# Fitting a nanobody to a uracil-DNA glycosylase-like protein

How do you bind a surface where greasy side chains lie beside charges and exposed backbone? Covering the nonpolar parts releases water, but a polar group buried along the way needs a new partner. That is the problem posed by a site of loops and helices on our target, a uracil-DNA glycosylase-like domain-containing protein from Pseudomonadota.

Target sequence: MTRHASFPPVVDADTRILILGSLPGAASLAAGRYYAHPRNQFWRLLGAVIGTDLAGLPYDERLSTLIDHRVGLWDVIADAERPGSLDAAIRNHAPNDLQSLVARLPALRTIGFNGATAARIGRDQLGAWADRYRLIPLPSSSPARAASFEAKLARWQELMSR

Starting nanobody (VHH): QLQLVESGGGLVQPGGSLRLSCAASGFFLRFYNMAWVRQPHGKGLEYIATIKAFFSDTYYSDSVKGRFTISRDNAKNTLYLQMNSLKPEDTAMYYCARLYMTGDGIIDYKGQGTQVTVSS

This is the structural model for those sequences.
């Protein structure tokens, strides 16, 4: 039985928007990079939202660019059993300590949830802290979510509202 | 091409100090958990100090706690180990390591090391 841990958060004190996924998929774990699967639309979607070609950058420069735009990344699950890459395959998860992270982010205003699993677990973990932030459920960037790029982008643009 | 290049080792008397440096290229240190590990001659690796990505929270083994300090300079992309009150049992090859992204402590990349010898 294989347990997979999530990656460290990508944040700093100026982070204003935090995007939370559920847990890295197999391609991301193998590469050691957030959203590494070639068909995952994350980098294209987020690049369009912030007006920068993120997908065209080397990985660490994508992270630096997000930080410069006050956007952070994490996942809501610390570790779990996962026989496949789908969110439905996640078993016996241990959540990340989301309250401790957000307490260290004084500029944070908006939390986007990349997919329904992230939204459910993330809201549960925030508890009373949820009232402090604008919470945006996003259609998953995963290729398993069948929707056009433009339909997803229309929803992802809500990250920048207000 | 990822590289980790350690420097600053050498011969030092008991009670002395050394500062090790690890220059990283091909990735930005600030986004990864990093560690110093050491290997005394003929023995296994010992994890001695860890620094977490972004907030830089630190952890130390009991053998070095209070004497060694891990730090990094993100602008120079360099990891440091300040070693004070050195003892003969600190004699080892010292390696800078990038830890695997899942946070389980597995080494992803390790440098070639720098020798520290503590001897009268």
């Amino acid at each position: 039985m294989t347990r997979h841990a999530s990656f460290p958060p990508v944040v700093d004190a100026d982070t204003r928007i935090l995007i939370l996924g559920s847990l890295p998929g197999a391609a991301s774990l193998a590469a050691g990079r957030y959203y590494a699967h070639p068909r995952n639309q994350f980098w294209r979607l987020l690049g369009a939202v912030i007006g920068t070609d993120l997908a065209g950058l080397p990985y660490d420069e994508r992270l630096s660019t997000l930080i410069d735009h006050r956007v952070g990344l994490w996942d809501v699950i610390a570790d779990a059993e996962r026989p496949g890459s789908l969110d439905a395959a996640i078993r016996n998860h241990a959540p990340n300590d989301l309250q401790s992270l957000v307490a260290r982010l004084p500029a944070l205003r908006t939390i986007g949830f990349n997919g329904a699993t992230a939204a459910r677990i993330g809201r549960d973990q925030l508890g009373a802290w949820a009232d402090r932030y604008r919470l945006i459920p996003l259609p998953s960037s995963s290729p398993a979510r069948a929707a056009s790029f433009e339909a997803k982008l229309a929803r992802w643009q809500e990250l920048m509202s207000r | 091409q990822l590289q980790l290049v350690e420097s600053g080792g050498g011969l030092v008397q008991p009670g002395g100090s050394l500062r090790l440096s690890c220059a990283a290229s091909g990735f930005f240190l600030r986004f990864y958990n990093m560690a110093w590990v050491r290997q005394p001659h003929g023995k296994g690796l010992e994890y001695i100090a860890t620094i977490k990505a972004f907030f830089s929270d630190t952890y130390y083994s009991d053998s070095v706690k209070g004497r060694f300090t891990i730090s990094r300079d993100n602008a120079k992309n360099t990891l440091y180990l300040q070693m004070n009150s050195l003892k003969p049992e600190d004699t080892a090859m010292y390696y800078c390591a990038r830890l695997y992204m899942t946070g389980d402590g597995i080494i992803d990349y390790k440098g070639q090391g720098t020798q520290v010898t503590v001897s009268s």

All structures and outcomes here come from comparing computer predictions, and none is measured. Numbering runs sequentially along each chain, without an antibody scheme. Each mutant is built from and compared with the parent, the best design so far.

## CDR2 and the surface around target Arg104

How does the Asp57Arg mutant bind compared with the parent?

Result: It is predicted to bind more weakly. Binder Asp57, in the second binding loop (CDR2), forms a salt bridge with target Arg104. Arginine finds no lasting partner and the nanobody docks differently, plausibly because like charges now repel.

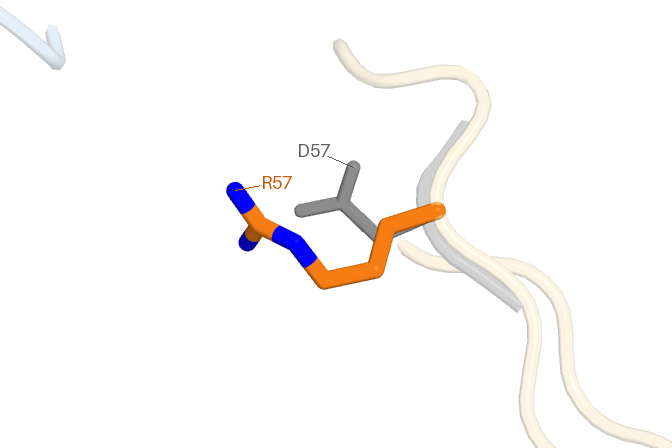
Asp57Arg, with the old binder laid onto the new pose, the old side chain gray and the new orange; target residues, blue elsewhere, are too distant to draw. Only one of the repeated predictions is pictured each time, with dashes for its possible hydrogen bonds; the description keeps to bonds found in a majority of the models.

What do Asn33Trp and Phe55Trp do to binding?

Result: Predicted binding is reduced. Binder Trp33 rests on target Pro8, which asparagine only grazes, but the pose shifts. Binder Phe55 lies against target Val11, Leu101 and Arg104, whereas tryptophan meets Arg104 and Leu105. The larger ring may fit this patch poorly, though either mutation could be responsible.

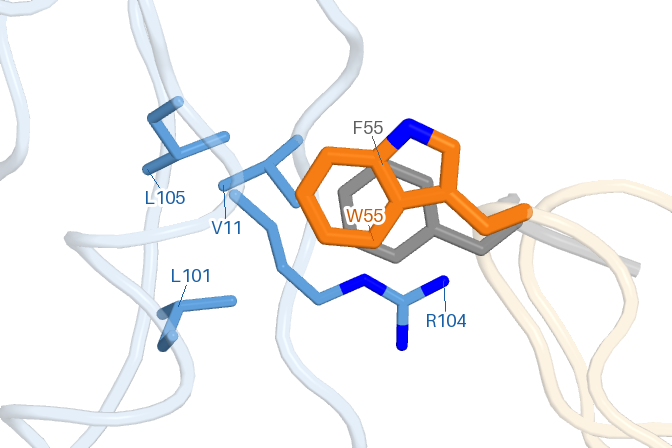
Phe55Trp beside target Val11, Leu101, Arg104 and Leu105.

Is binding diminished by Phe28Met, Phe55Met, Asp57Gly and Thr102Leu?

Result: Yes, in the model it is. Binder Met28 keeps target Asp60 but loses Glu61, Met55 only brushes the target, and Gly57 cannot pair with target Arg104. Binder Leu102 gives up threonine's contacts with target Ala5, Phe7 and Leu29. The salt bridge from binder Arg30 to target Asp12 also goes, so no single loss can be blamed.

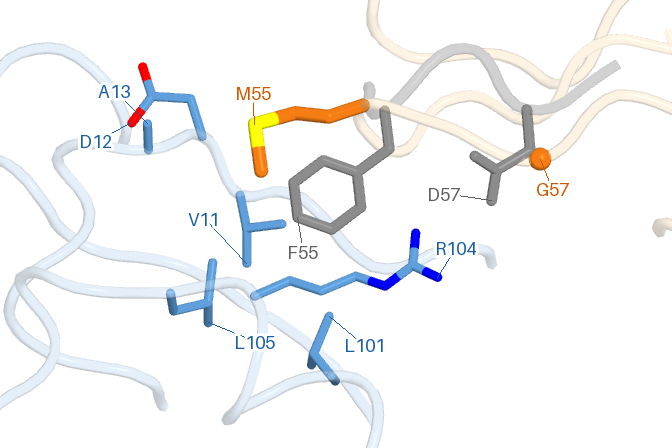
Phe55Met and Asp57Gly beside target Val11, Asp12, Leu101 and Arg104.

How does a mutant with Phe31Thr, Asn33Ile, Phe55Trp and Tyr100Val compare?

Result: It is predicted to bind far more weakly. In the parent, binder Phe31 covers target Asp60, Leu63 and Ser64, and binder Tyr100 hydrogen-bonds to the backbone of target Leu29. The mutant cannot be placed reliably, so its contacts offer no explanation.

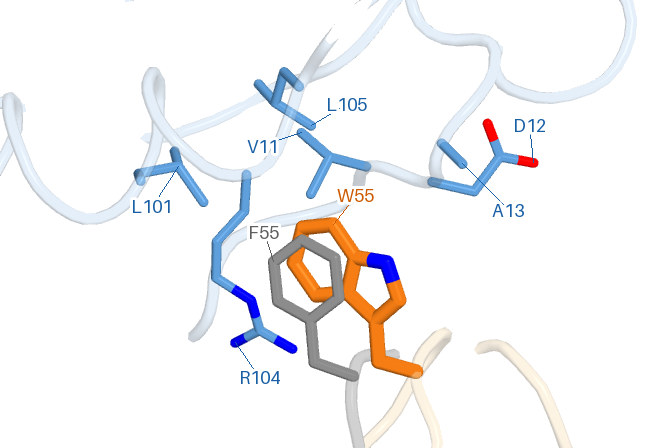
Phe55Trp with target Val11, Asp12, Leu101, Arg104 and Leu105.

## The target's N-terminal loop and neighbouring helix

What follows from Met101Pro and Thr102Ser?

Result: Predicted binding is enhanced, and this mutant becomes the parent. In the binder's CDR3, Pro101 keeps target Phe7 and Gly32 but releases Pro8, while Ser102 keeps target Ala5 and Phe7 but releases Leu29. Binder Tyr100 now leans on target Leu29 and adds hydrogen bonds to the backbone of target Ala30 and Gly32. Proline restricts backbone motion, so the pair may settle the loop into a better shape.

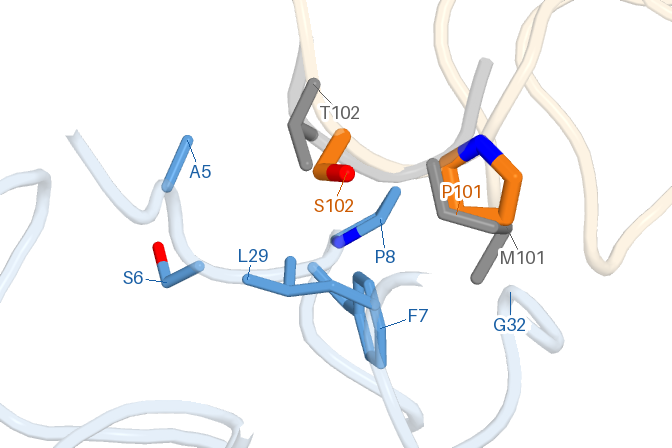
Met101Pro and Thr102Ser beside target Ala5, Phe7, Pro8, Leu29 and Gly32.

Does Phe54Tyr diminish binding?

Result: No, predicted binding is about the same, and the parent stays. Either ring at binder position 54 lies against target Pro9 and Val10, and the added hydroxyl gains no partner.

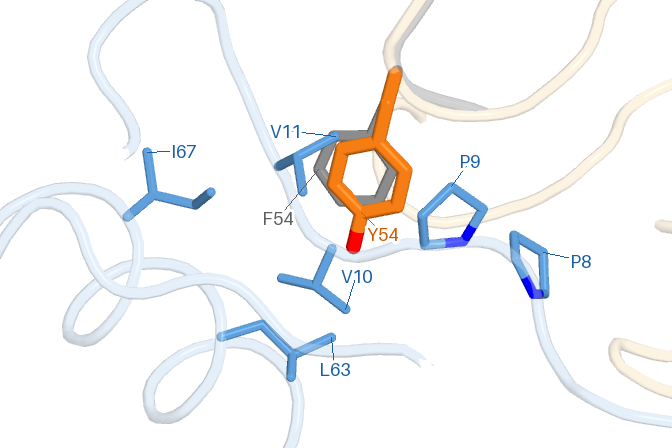
Phe54Tyr beside target Pro9, Val10, Leu63 and Ile67.

How does the nanobody bind with Phe31Tyr, Asn33Met, Phe54Arg and Phe55Leu?

Result: Far more weakly than the parent, according to the prediction. No dependable pose emerges. Replacing the binder's phenylalanines may disrupt packing on target Leu63, Pro9 and Val11 all at once, but the effects cannot be separated.

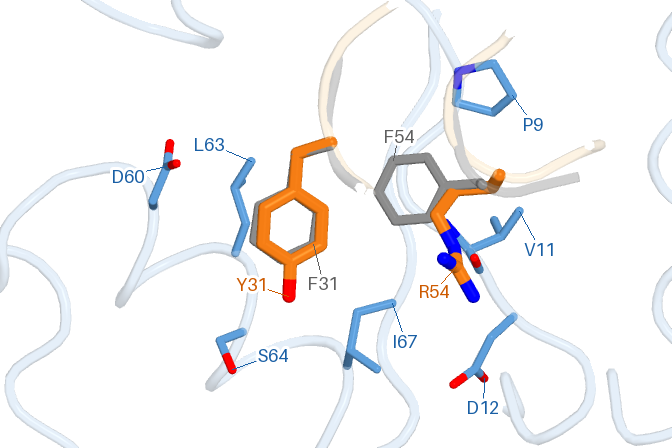
Phe54Arg and Phe31Tyr, laid onto the earlier design's pose, near target Pro9, Val11, Asp60, Leu63 and Ser64.

What is the consequence of Phe28Tyr, Asn33Leu, Tyr100Phe and Ser102Gln?

Result: Modelled binding is reduced. Binder Tyr28 gains a hydrogen bond to target Glu61 but leaves Ser64. Binder Phe100, lacking a hydroxyl, loses the bonds to the target backbone, and binder Gln102 loses target Phe7. Binder Arg30 also parts from target Asp12. A new hydrogen bond evidently does not ensure a better interface.

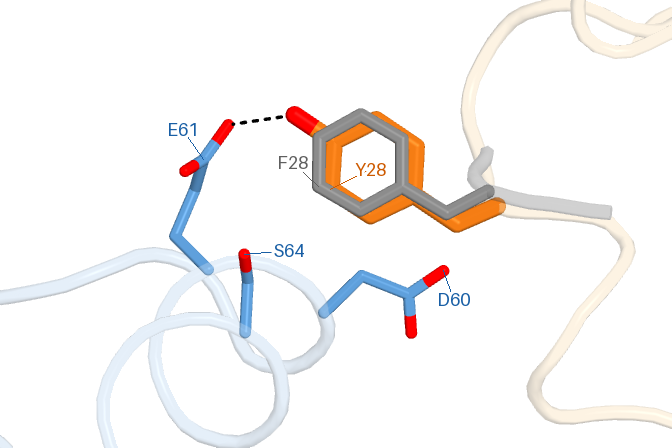
Phe28Tyr beside target Asp60, Glu61 and Ser64.

Is binding diminished in the Phe54Ala mutant?

Result: No, it is predicted to be greatly enhanced, and this mutant becomes the parent. Binder Ala54 keeps target Pro9 and gives up Val10, while binder Phe31 now reaches Ile67 on the target helix. A ring at position 54, whether phenylalanine or tyrosine, probably crowds the interface, and a methyl group lets its neighbours sit better.

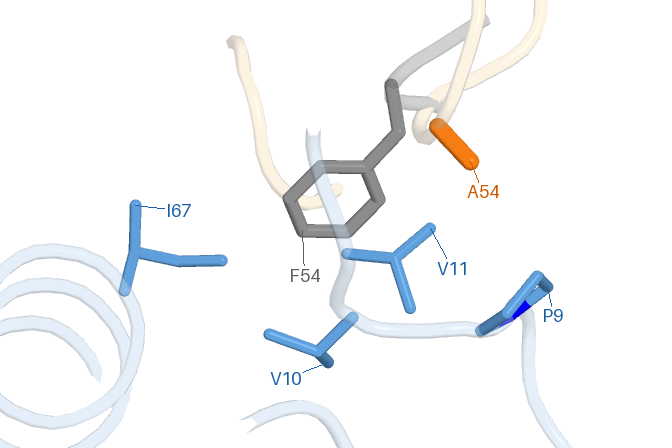
Phe54Ala beside target Pro9, Val10, Val11 and Ile67.

## Across the binding loops

How does the mutant with Lys52Leu and Ile106Val compare?

Result: It is expected to bind much as the parent does, and is not kept. Neither binder position holds a steady contact with the target before or after.

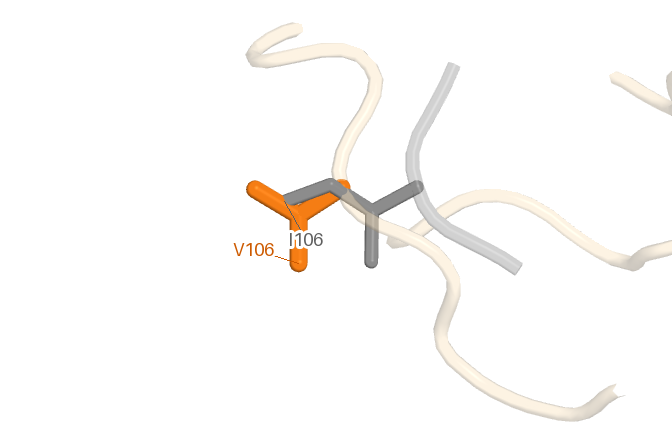
Ile106Val, with no target residue near enough to draw.

What do Phe27Tyr, Asn33Tyr, Asp57Tyr and Pro101Leu do together?

Result: Predicted binding is greatly reduced. Binder Tyr27 still only skims target Asp60, and binder Tyr33 rests on target Pro8. Binder Tyr57 touches and hydrogen-bonds to target Arg104, but cannot match its charge. Binder Leu101 trades target Gly32 for Ala5, and binder Tyr100 loses its bonds to target Ala30 and Gly32. The missing salt bridge is a reasonable suspect, as in the earlier Asp57 mutants.

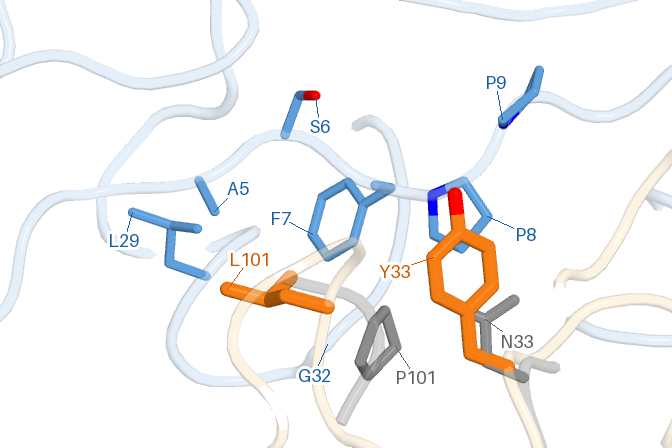
Pro101Leu and Asn33Tyr beside target Ala5, Phe7, Pro8 and Gly32.

Do Phe28Leu, Tyr100Ile, Gly105Asn and Asp108Glu diminish binding?

Result: No, computed binding is about level, and the parent stays. Binder Leu28 covers less of the helix but keeps its backbone hydrogen bond to target Asp60. Binder positions 105 and 108 remain unengaged. Binder Ile100 loses tyrosine's bonds to the backbone of target Leu29, Ala30 and Gly32, suggesting that they add little, perhaps because water serves as well.

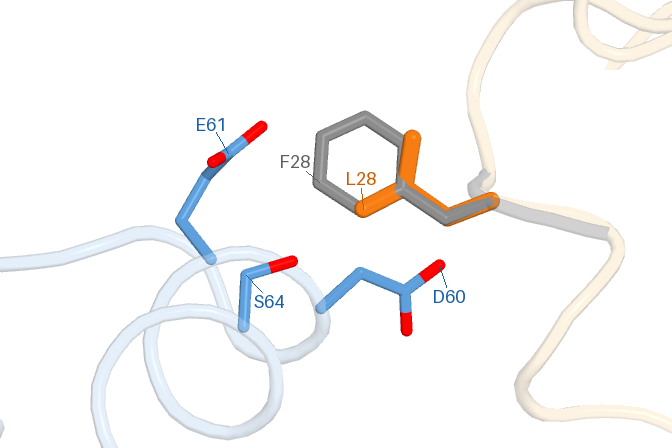
Phe28Leu beside target Asp60, Glu61 and Ser64.

How does a mutant with Ala53Pro, Tyr100Glu, Pro101Met and Gly103Thr bind?

Result: About as the parent does in the model, so it is set aside. Binder Pro53 and Met101 gain packing against target Pro8, while binder Glu100 and Thr103 find no stable partner and binder Phe31 loses target Ile67. The gains and losses may cancel.

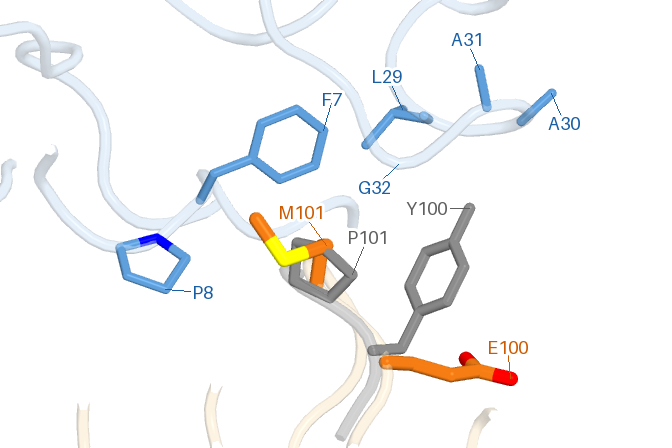
Pro101Met and Tyr100Glu beside target Phe7, Pro8, Leu29 and Gly32.

What does Lys52Leu do alone?

Result: Predicted binding is essentially unaltered, and the parent stays. Neither side chain engages the target steadily, which probably explains why the charge matters so little.

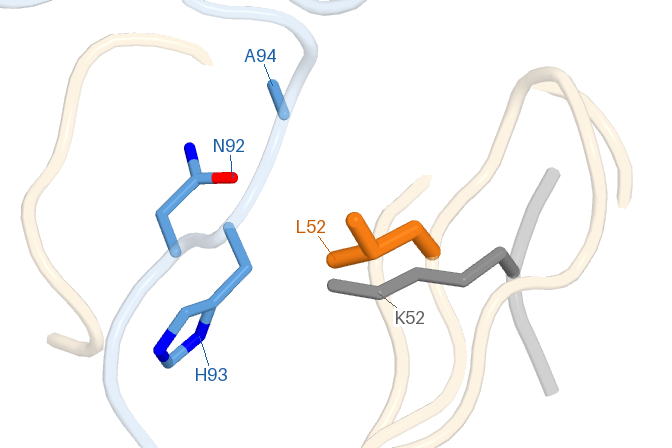
Lys52Leu with target Asn92, His93 and Ala94.

## CDR3 and its surroundings

Is binding diminished by Gly103Asn and Asp104Pro?

Result: No, it is predicted to be about the same, and the pair is not kept. Neither binder position holds on to the target before or after. Binder Tyr100 loses its bond to the backbone of target Gly32 at no evident cost.

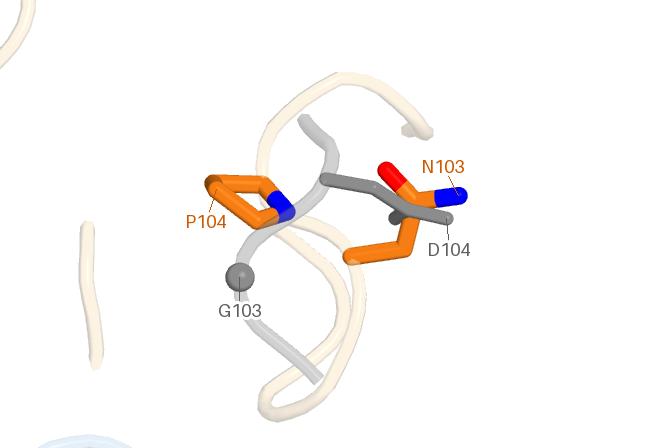
Gly103Asn and Asp104Pro, with no target residue near enough to draw.

How does the nanobody bind with Leu29Ile, Ser56Gly, Tyr100Ile and Gly103Asn?

Result: It is predicted to bind more tightly, and all these mutations are kept. Binder Ile29 and Gly56 make no lasting contact, and binder Ile100 gives up tyrosine's hydrogen bonds. Binder Asn103 now lies against target Thr2 and hydrogen-bonds to the backbone of target Arg3. This may explain the gain, but the same asparagine makes no such contact alongside Asp104Pro, so it seems to depend on the surrounding loop.

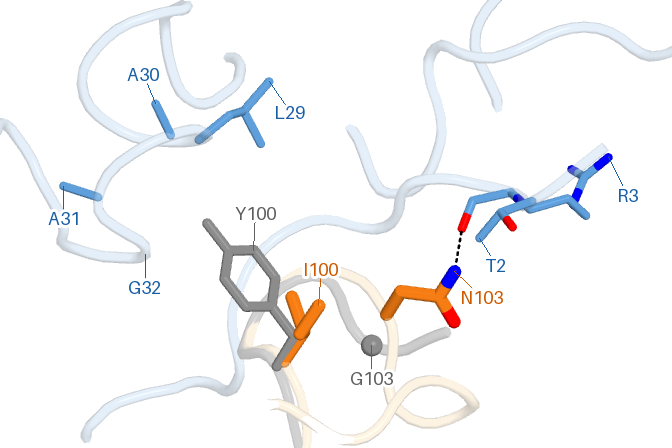
Tyr100Ile and Gly103Asn beside target Thr2, Arg3, Leu29 and Gly32.

## The whole interface

The best design carries Leu29Ile, Phe54Ala, Ser56Gly, Tyr100Ile, Met101Pro, Thr102Ser and Gly103Asn. It is predicted to bind far better than the starting nanobody, through a confidently modelled interface.

Final sequence: QLQLVESGGGLVQPGGSLRLSCAASGFFIRFYNMAWVRQPHGKGLEYIATIKAAFGDTYYSDSVKGRFTISRDNAKNTLYLQMNSLKPEDTAMYYCARLIPSNDGIIDYKGQGTQVTVSS

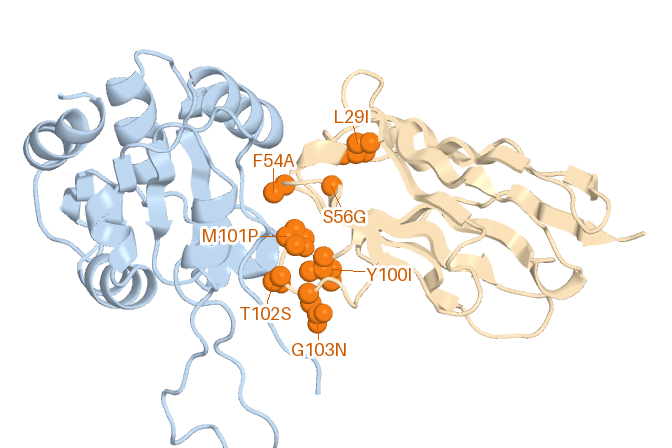
The final complex, with the target pale blue, the binder pale orange and side chains that differ from the start as orange spheres.

What, then, does this target want? Along its helix, the predictions favor binder Phe31 against target Leu63, Ser64 and Ile67, with binder Tyr32 and the backbone of position 28 hydrogen-bonding to target Asp60. They favor binder Phe55 on target Val11, Leu101, Arg104 and Leu105, and complementary charges: binder Asp57 for target Arg104, and binder Arg30 for target Asp12.

Along the target's N-terminal loop, they favor compact side chains. Alanine at binder position 54, against target Pro9, is the only gain traced to a single mutation. Binder Pro101 and Ser102 cover target Phe7, Ser102 pairs backbone to backbone with target Ala5, and binder Asn103 offers a polar group to the backbone of target Arg3. Binder positions 52 and 100 tolerate some change.

The predictions argue against a ring at binder position 54 and against reversing the charge of Asp57. Every mutant that replaces binder Phe31, Asn33, Phe55 or Asp57 also fares worse, mostly with other mutations present, so the predictions favor leaving these residues as they are.